# Antibody Fv variants against a Xanthobacter DUF2190 family protein

Target, a DUF2190 family protein from Xanthobacter: MARVEISFCELGNRSAEGMSAGIALGEKTKTEVVTSGATSVATSTASDAPDGFGFVNIWSNADVWVVTGAAPVAAVPASGQIRNGWRVGGYMPTAFAVRRGDRVAVITI

Starting Fv (heavy H: and light L: chains numbered sequentially; unprefixed residues are the target's): VH: EVQLQQSGAELVRPGASVKLSCTASGFTYDDYFMHWVKQRPEQGLEWIGRIDTGDGSAEYDPSFQGKATITADTSSNTAYLELSSLTSEDTAVYYCTRIDGYSGKPFAYWGQGTSVTVSS VL: DIQMTQSPASLSASVGETVTITCRASGNIDLFVAWYQQKQGKSPQLLVYNTDDLADGVPSRFSGSGSGTQYSLKINSLQPEDFGSYYCQHLGRPSGFTFGGGTKLEVK

Predicted structure:
Amino acid sequence: MARVEISFCELGNRSAEGMSAGIALGEKTKTEVVTSGATSVATSTASDAPDGFGFVNIWSNADVWVVTGAAPVAAVPASGQIRNGWRVGGYMPTAFAVRRGDRVAVITI
Amino acid sequence: EVQLQQSGAELVRPGASVKLSCTASGFTYDDYFMHWVKQRPEQGLEWIGRIDTGDGSAEYDPSFQGKATITADTSSNTAYLELSSLTSEDTAVYYCTRIDGYSGKPFAYWGQGTSVTVSS
Amino acid sequence: DIQMTQSPASLSASVGETVTITCRASGNIDLFVAWYQQKQGKSPQLLVYNTDDLADGVPSRFSGSGSGTQYSLKINSLQPEDFGSYYCQHLGRPSGFTFGGGTKLEVK
């Protein structure tokens, strides 16, 4: 079974000289691990970051299809089919912006 | 039965280009990530890059930027590795390989390899 | 970039002996380390993944271990079919797909 680590992150505040931190606040990062297989699995965690500051970092030991949203369902598109989401490669972390309340769903390719 | 079938051996001259193929069969989905790996004679394995066969996006190890071009044709379930401006350093066996996420295994499926020989 | 330093580069051993091959990562890595066997003229074959999980059909005389920067493959009671080349691989964080330099295991 594929292991998928989903880290719900919030971007850091700007510096005193107006420079953005550009990185996640470590103390506000929440990571949920899900087991991905042949059917869609969604996180129980939802982003609580303010809009414009929320993102997720996704790492997996498998190729997965990823969907974000309030009640996301992941379904792998057939060739030429249009579906929401992204193909995320195993062992190559990918980050996505999310809105407050968004969850993440995954399915193994 | 899942298989990765690679094209045949290539004998090419320095400065030329070559395009290798890898055809996948027996997998559940038609769009996936395919990886390429180089092995020079009596040497180790080097990761070249990968392609998302669904959207055609490819990513390369920095040492292969400008040398390798990875493409795919989803209708034939085939990925391609093109090597340009060939030199003796490009003489190697080239493998395609895939991750098996259902079993949690990394590179579990390998093609049989394609030998490329660059000689004058 | 994480580099994997594999040792020894070559090793001579007899059938029945126990051997250990090591890989050292240039910095701390997760436990996502794989080991491959390659016989001459053949494709690599996955032996071990996640540091210590055996791939399907791999004999129990193979075992993996490690943490942090130090990882090992152990082969108990070598069989004639075990001679060939072995490669470790770091997968994932912080770098992509890095192989060790390999170990050629030869019959003494």
């Amino acid at each position: 079974m594929a292991r998928v680590e989903i880290s719900f992150c919030e971007l850091g505040n700007r510096s005193a000289e107006g420079m953005s931190a550009g990185i996640a606040l470590g103390e506000k990062t929440k990571t949920e691990v899900v087991t991905s297989g042949a059917t869609s699995v969604a996180t129980s965690t939802a982003s609580d970051a303010p809009d414009g500051f929320g993102f997720v970092n996704i790492w997996s030991n498998a190729d997965v299809w990823v969907v974000t949203g309030a009640a996301p369902v992941a379904a792998v598109p057939a060739s030429g089919q249009i579906r929401n989401g992204w193909r995320v490669g195993g062992y190559m972390p990918t980050a996505f912006a999310v809105r407050r309340g968004d969850r993440v769903a995954v399915i193994t390719i | 039965e899942v298989q990765l079938q690679q094209s045949g051996a290539e004998l090419v001259r320095p400065g030329a280009s070559v395009k290798l193929s890898c055809t996948a069969s027996g997998f559940t989905y038609d769009d996936y990530f395919m990886h390429w790996v180089k092995q020079r004679p009596e040497q180790g394995l080097e990761w070249i890059g990968r392609i998302d066969t669904g959207d055609g996006s490819a990513e390369y190890d920095p040492s292969f930027q400008g040398k390798a071009t990875i493409t795919a044709d989803t209708s034939s379930n085939t990925a391609y590795l093109e090597l340009s401006s060939l030199t003796s350093e490009d003489t190697a066996v080239y493998y395609c390989t895939r991750i098996d996420g259902y079993s949690g295994k990394p590179f579990a499926y390998w093609g049989q390899g394609t030998s490329v020989t660059v000689s004058s | 970039d994480i580099q994997m330093t594999q040792s020894p580069a070559s090793l001579s051993a007899s059938v029945g002996e126990t051997v250990t091959i090591t890989c050292r990562a240039s910095g701390n890595i997760d436990l996502f380390v794989a080991w491959y066997q390659q016989k001459q003229g053949k494709s690599p074959q996955l032996l071990v993944y996640n540091t210590d999980d055996l791939a399907d059909g791999v004999p129990s005389r193979f075992s993996g271990s490690g943490s942090g920067t130090q990882y090992s493959l152990k082969i108990n009671s070598l069989q004639p079919e075990d001679f060939g080349s072995y490669y470790c691989q770091h997968l994932g964080r912080p770098s992509g797909f890095t192989f060790g330099g390999g170990t050629k295991l030869e019959v003494k």

All structures and binding effects here are computed predictions, not measurements.

## H:P106L

As far as binding the target goes, H:P106L is predicted to be strongly detrimental. In the starting design, the first parent, H:Pro106 of CDR-H3 rests against Tyr91. With leucine, the complex cannot be modelled reliably. Proline is compact and restrains the backbone, so leucine may both loosen the loop and crowd Tyr91. Proline stays.

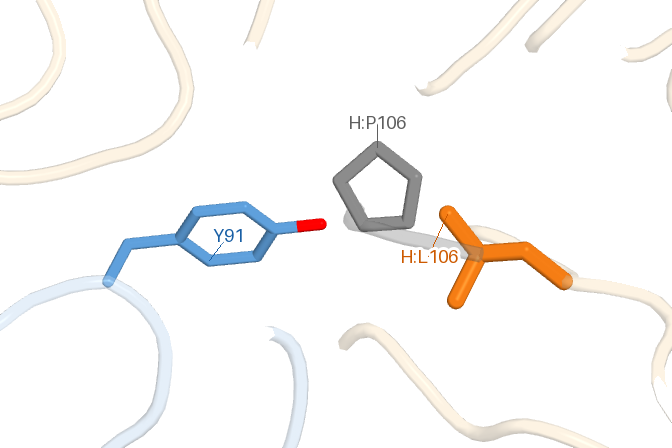
H:P106L beside Tyr91, overlaid on the parent's pose, with the old side chain gray, the new one orange and target residues blue. Only one of the repeated predictions is pictured each time, with dashes for its possible hydrogen bonds; some don't hold up in repeat predictions, and the text doesn't count them.

## L:L91M and L:G92W

This variant's affinity is estimated to be far lower than the parent's. In the parent's CDR-L3, L:Leu91 packs against Tyr91, while L:Gly92 only grazes Trp59 and Tyr91. The variant has no dependable binding orientation. Tryptophan may not fit where glycine sat, and methionine may support Tyr91 less firmly, but their effects cannot be separated. Neither is kept.

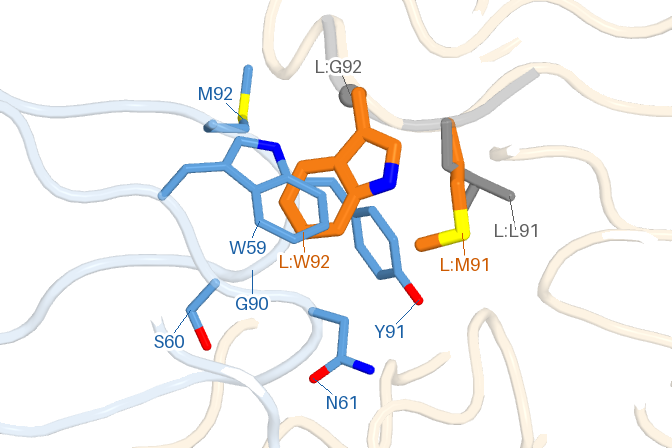
L:L91M and L:G92W overlaid on the parent's pose, near Trp59, Asn61, Tyr91 and Met92.

## H:F33N

After H:F33N, the binder is expected to show a large loss in affinity. H:Phe33 in CDR-H1 lies against Asp63, Arg87, Val88 and Gly89, and with asparagine the placement of the Fv becomes uncertain. A small polar amide probably cannot cover the surface that the flat ring does. Phenylalanine is retained.

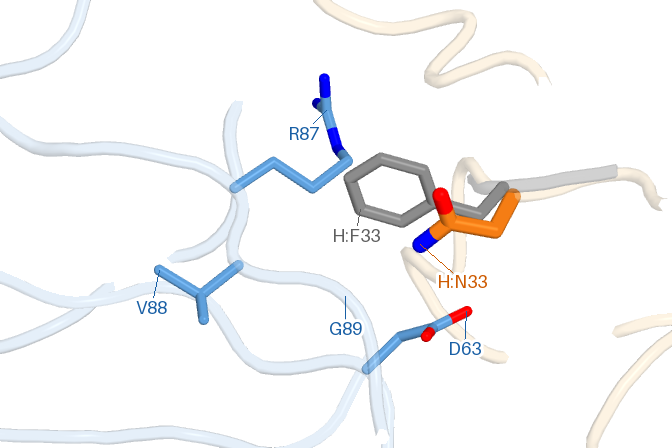
H:F33N overlaid on the parent's pose, with Asp63, Arg87, Val88 and Gly89.

## H:Y102L

H:Y102L may render the binder more potent than the parent, according to the prediction. H:Tyr102 in CDR-H3 contacts Ala38, Thr108 and Ile109 and hydrogen-bonds to the Thr108 backbone. Leucine gives up that bond and Ile109, keeps Ala38 and Thr108, and adds Gly37. The backbone-to-backbone hydrogen bond with Met1 persists, and H:Arg50 gains contact with Gly89.

A smaller aliphatic side chain may settle more easily against Gly37 and Ala38, and the tyrosine's extra hydrogen bond appears dispensable. This variant becomes the parent.

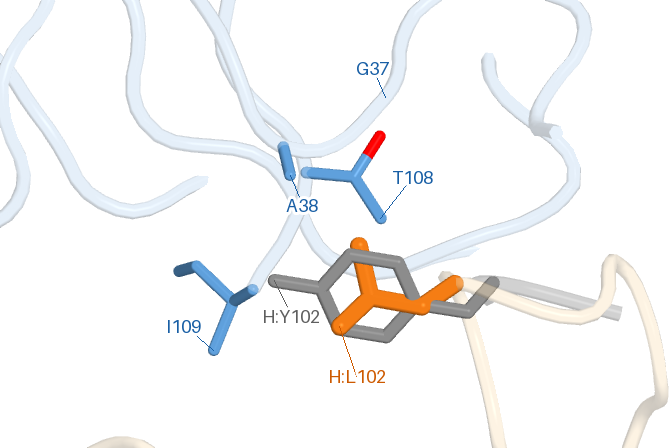
H:Y102L among Gly37, Ala38, Thr108 and Ile109.

## H:G104E

H:G104E likely makes the Fv a much looser binder, as modelled. H:Gly104 in CDR-H3 only brushes Met1 and Asn61, yet the glutamate variant yields no trustworthy complex. Those faint contacts explain little. The loop may need glycine's backbone freedom, or there may be no room for a charged side chain. Glycine stays.

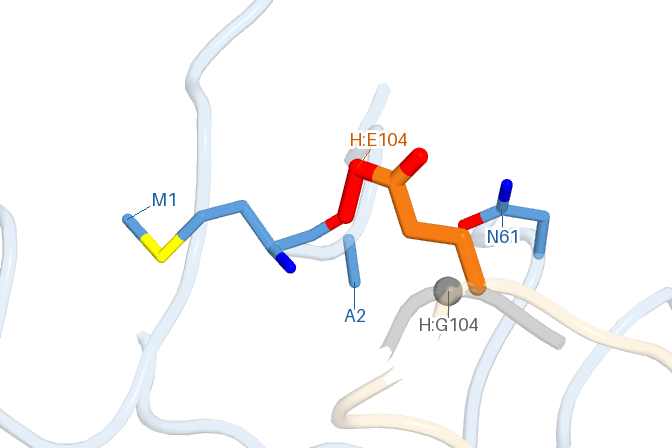
H:G104E near Met1, Ala2 and Asn61.

## H:P106L and L:R93G

For binding, H:P106L with L:R93G is computed to be highly detrimental. In the parent, H:Pro106 contacts Tyr91, and L:Arg93 in CDR-L3 forms a salt bridge with Glu5 while lying against Trp59. The variant cannot be placed with confidence. Glycine can supply neither of the arginine's interactions, but H:P106L was already very damaging alone, so the cost of L:R93G is unknown. Both are dropped.

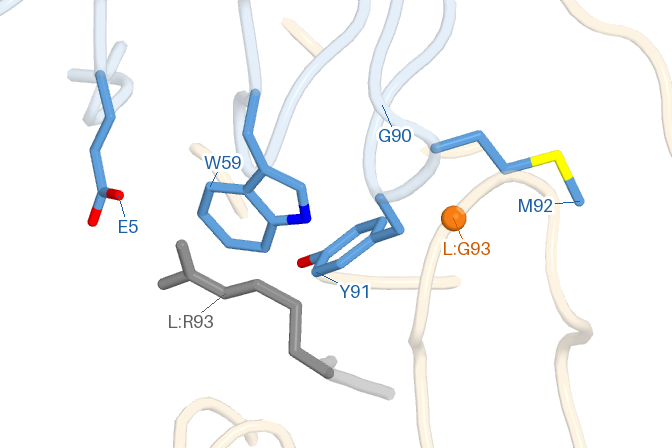
L:R93G overlaid on the parent's pose, near Glu5, Trp59 and Tyr91.

## H:R50Y and L:S95Y

This variant's affinity is estimated to be lower than the parent's. H:Arg50 in CDR-H2 packs against Gly89 and Met92 and hydrogen-bonds to the Gly90 backbone, whereas H:Tyr50 keeps only Met92. In CDR-L3, L:Ser95 skims Tyr91, Met92 and Pro93, and L:Tyr95 packs against Met92.

Contacts also appear between H:Asp31 and Arg87, H:Phe33 and Met92, and H:Ile99 and Gly90. The added packing may not compensate for the lost hydrogen bond, though either replacement could be responsible. The parent stands.

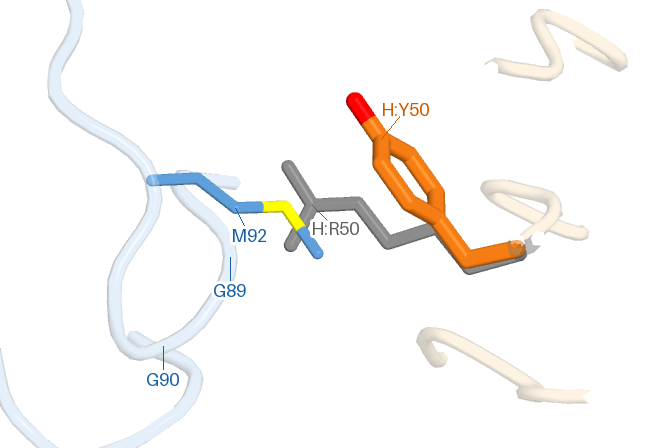
H:R50Y beside Gly89, Gly90 and Met92.

## H:I99L

After H:I99L, the binder is predicted to gain affinity over the parent. H:Ile99 in CDR-H3 contacts Tyr91, and leucine holds that contact while also reaching Ala62. The two side chains are equally large and both hydrophobic, but leucine branches farther from the backbone, which plausibly fills this space better. H:Leu99 joins H:Leu102 in the new parent.

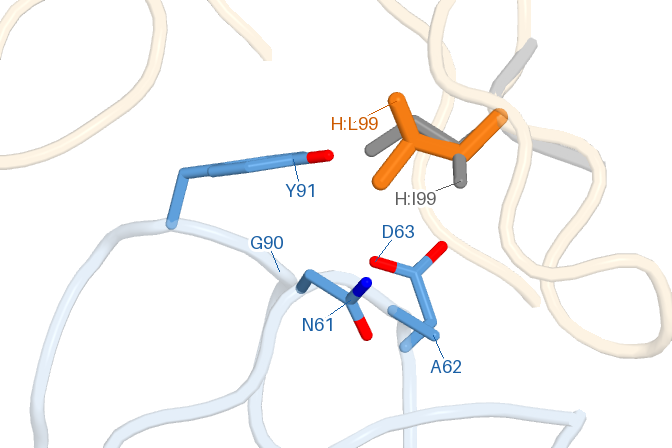
H:I99L with Asn61, Ala62, Asp63, Gly90 and Tyr91.

## L:S95P

L:S95P may leave the binder about as potent as the parent, by prediction. L:Ser95 makes only glancing contact with Tyr91 and Pro93. Proline packs against Pro93, and a hydrogen bond appears elsewhere between H:Thr74 and Ser79. These additions bring no clear advantage, suggesting a position that tolerates a small ring but contributes little. Serine is retained.

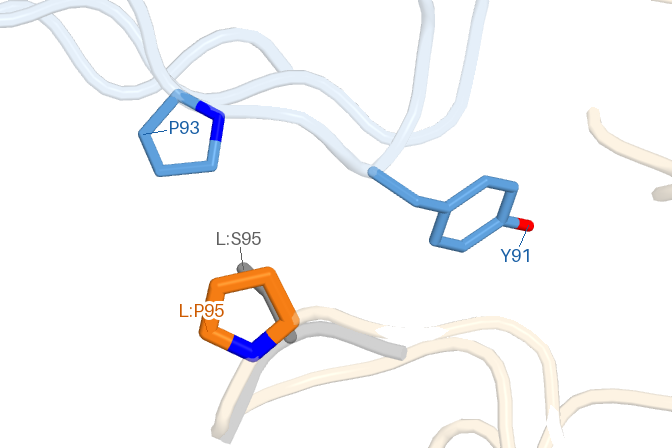
L:S95P next to Tyr91 and Pro93.

## H:D52Y and H:S103R

Together, H:D52Y and H:S103R likely make the Fv a tighter binder, as modelled. H:Asp52 in CDR-H2 packs against Arg87 and forms a salt bridge with it. Tyrosine loses the bridge but contacts both Arg87 and Trp65. H:Asp55 now packs against Arg87 and supplies the salt bridge, and H:Ser57 adds a hydrogen bond to the same residue. In CDR-H3, H:Arg103 hardly touches Met1, just like the serine before it.

Arg87 thus keeps an acidic partner while gaining an aromatic neighbor, which suits its flat, positively charged guanidinium group. The contacts point toward H:Tyr52, but neither replacement is tested alone. Both pass into the new parent.

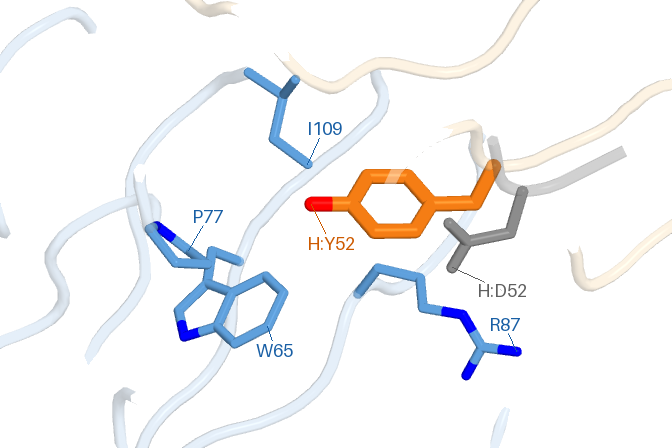
H:D52Y with Trp65, Pro77, Arg87 and Ile109.

## H:Y52I and H:L102M

As far as binding goes, H:Y52I with H:L102M is predicted to be detrimental. Unlike tyrosine, H:Ile52 misses Trp65 and scarcely reaches Arg87. H:Met102 reproduces leucine's contacts with Gly37, Ala38 and Thr108 and its backbone bond to Met1.

The H:Gly104 backbone gains a hydrogen bond to Asn61, but H:Asp30 and H:Asp31 lose Ser79, and framework H:Trp47 loses Met92. The shorter side chain at H:52 is the more plausible cause, although methionine may contribute. Neither is carried forward.

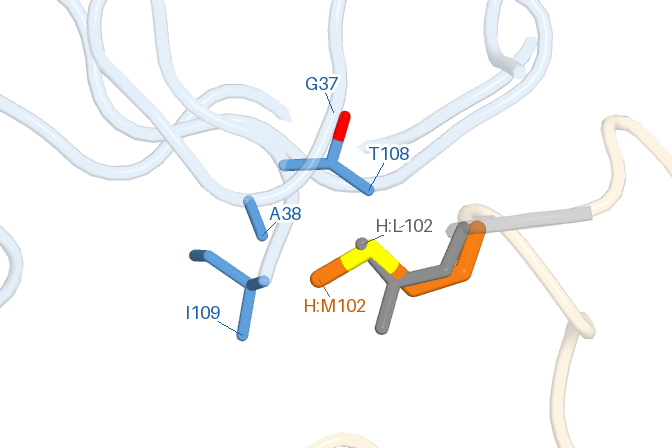
H:L102M among Gly37, Ala38, Thr108 and Ile109.

## H:Y52H

The H:Y52H variant's affinity is estimated to fall below the parent's. Histidine still packs against Arg87 and adds a hydrogen bond to it, but loses Trp65. H:Phe33 gains a backbone hydrogen bond to Asp63 and loses Val88, while H:Asp30 and H:Asp31 again leave Ser79.

This single replacement shows that the identity of H:52 matters. Aspartate, isoleucine and histidine all lack the Trp65 contact, so tyrosine's advantage may lie in spanning Trp65 and Arg87. Tyrosine stays.

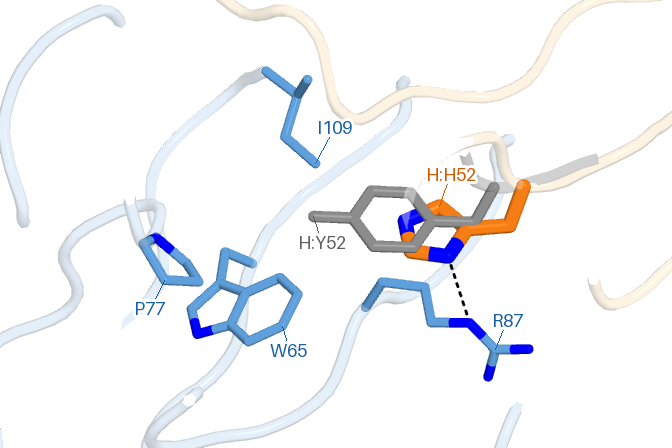
H:Y52H with Trp65, Pro77, Arg87 and Ile109.

## L:F32T

After L:F32T, the binder is expected to lose affinity relative to the parent. L:Phe32 in CDR-L1 contacts Trp59, Asn61 and Tyr91, while threonine retains only Trp59. It is probably too short to bridge the target's two aromatic rings. Phenylalanine is kept.

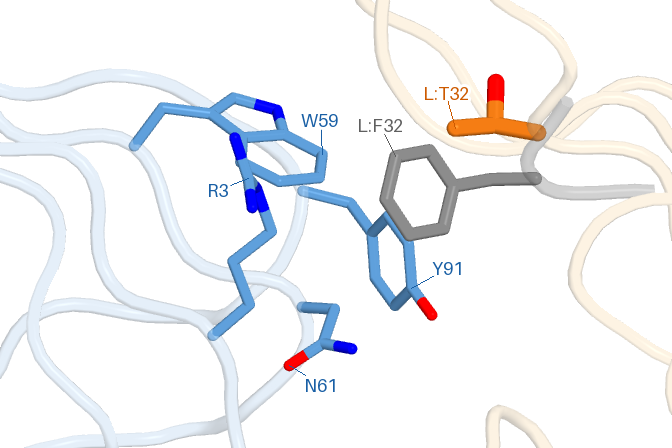
L:F32T near Arg3, Trp59, Asn61 and Tyr91.

## H:R50E and L:L91I

H:R50E with L:L91I may render the binder far less potent, according to the prediction. In the parent, H:Arg50 contacts Gly89 and Met92 and bonds to the Gly90 backbone, and L:Leu91 rests on Tyr91. No reliable complex emerges for the variant.

Glutamate reverses the charge and cannot donate a hydrogen bond as arginine does, while isoleucine moves a branch closer to the backbone beside Tyr91. The charge reversal is the more drastic change, but the two are not separated. Both are discarded.

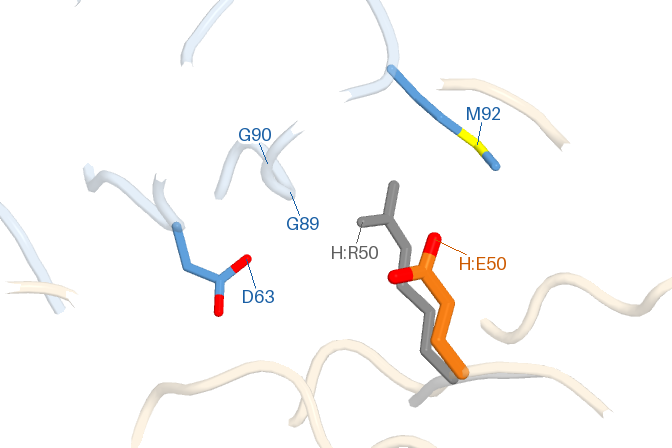
H:R50E overlaid on the parent's pose, with Asp63, Gly89, Gly90 and Met92.

## H:L99R

H:L99R likely makes the Fv a far looser binder, as computed. H:Leu99 sits against Ala62 and Tyr91, and arginine leaves the binding mode unresolved. A long, charged side chain probably fits poorly in a space that accepts isoleucine and favors leucine, even with Asp63 nearby. Leucine stays.

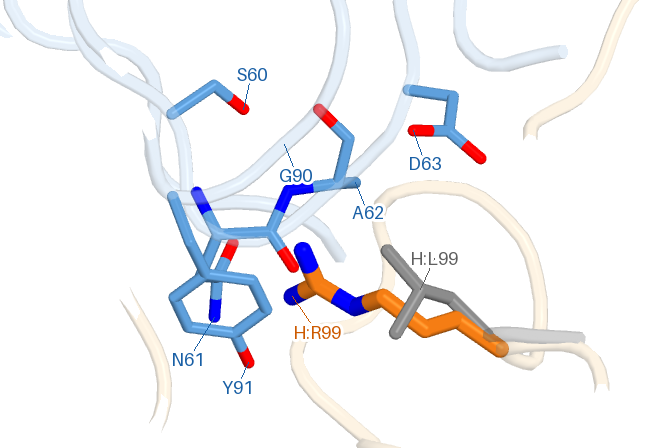
H:L99R overlaid on the parent's pose, near Ala62, Asp63 and Tyr91.

## Final design

The best design carries H:D52Y, H:I99L, H:Y102L and H:S103R, with the light chain unchanged. It is predicted to bind far better than the starting Fv, through a confidently modelled interface.

Final sequence: VH: EVQLQQSGAELVRPGASVKLSCTASGFTYDDYFMHWVKQRPEQGLEWIGRIYTGDGSAEYDPSFQGKATITADTSSNTAYLELSSLTSEDTAVYYCTRLDGLRGKPFAYWGQGTSVTVSS VL: DIQMTQSPASLSASVGETVTITCRASGNIDLFVAWYQQKQGKSPQLLVYNTDDLADGVPSRFSGSGSGTQYSLKINSLQPEDFGSYYCQHLGRPSGFTFGGGTKLEVK

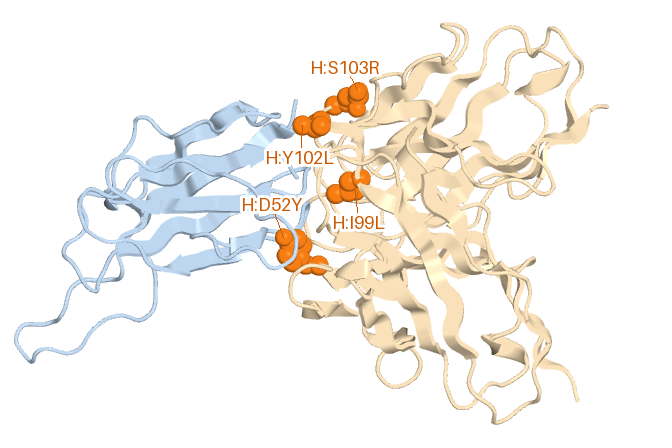
The final complex, with the target pale blue, the binder pale orange and side chains that differ from the start as orange spheres.

## What the target wants from a binder

The predictions favor a close, nonpolar surround for Tyr91, provided by H:Leu99, L:Phe32, L:Leu91 and L:Phe97. At H:99, leucine does better than isoleucine and much better than arginine. Around Arg87, they favor aromatic rings at H:33 and H:52, with tyrosine also reaching Trp65 while H:Asp55 and H:Ser57 supply the polar contacts. Near Gly37 and Ala38, leucine at H:102 is preferred to tyrosine.

H:Arg50, which bonds to the Gly90 backbone, and L:Arg93, which pairs with Glu5, look worth keeping, although each is replaced only alongside another residue. L:95 tolerates proline, and the contribution of H:Arg103 is unresolved.

The predictions argue against exchanging H:Phe33 or L:Phe32 for small polar residues, introducing charge at H:99 or H:104, and replacing H:Pro106 with leucine. Extra hydrogen bonds do not reliably help when they come at the expense of close packing.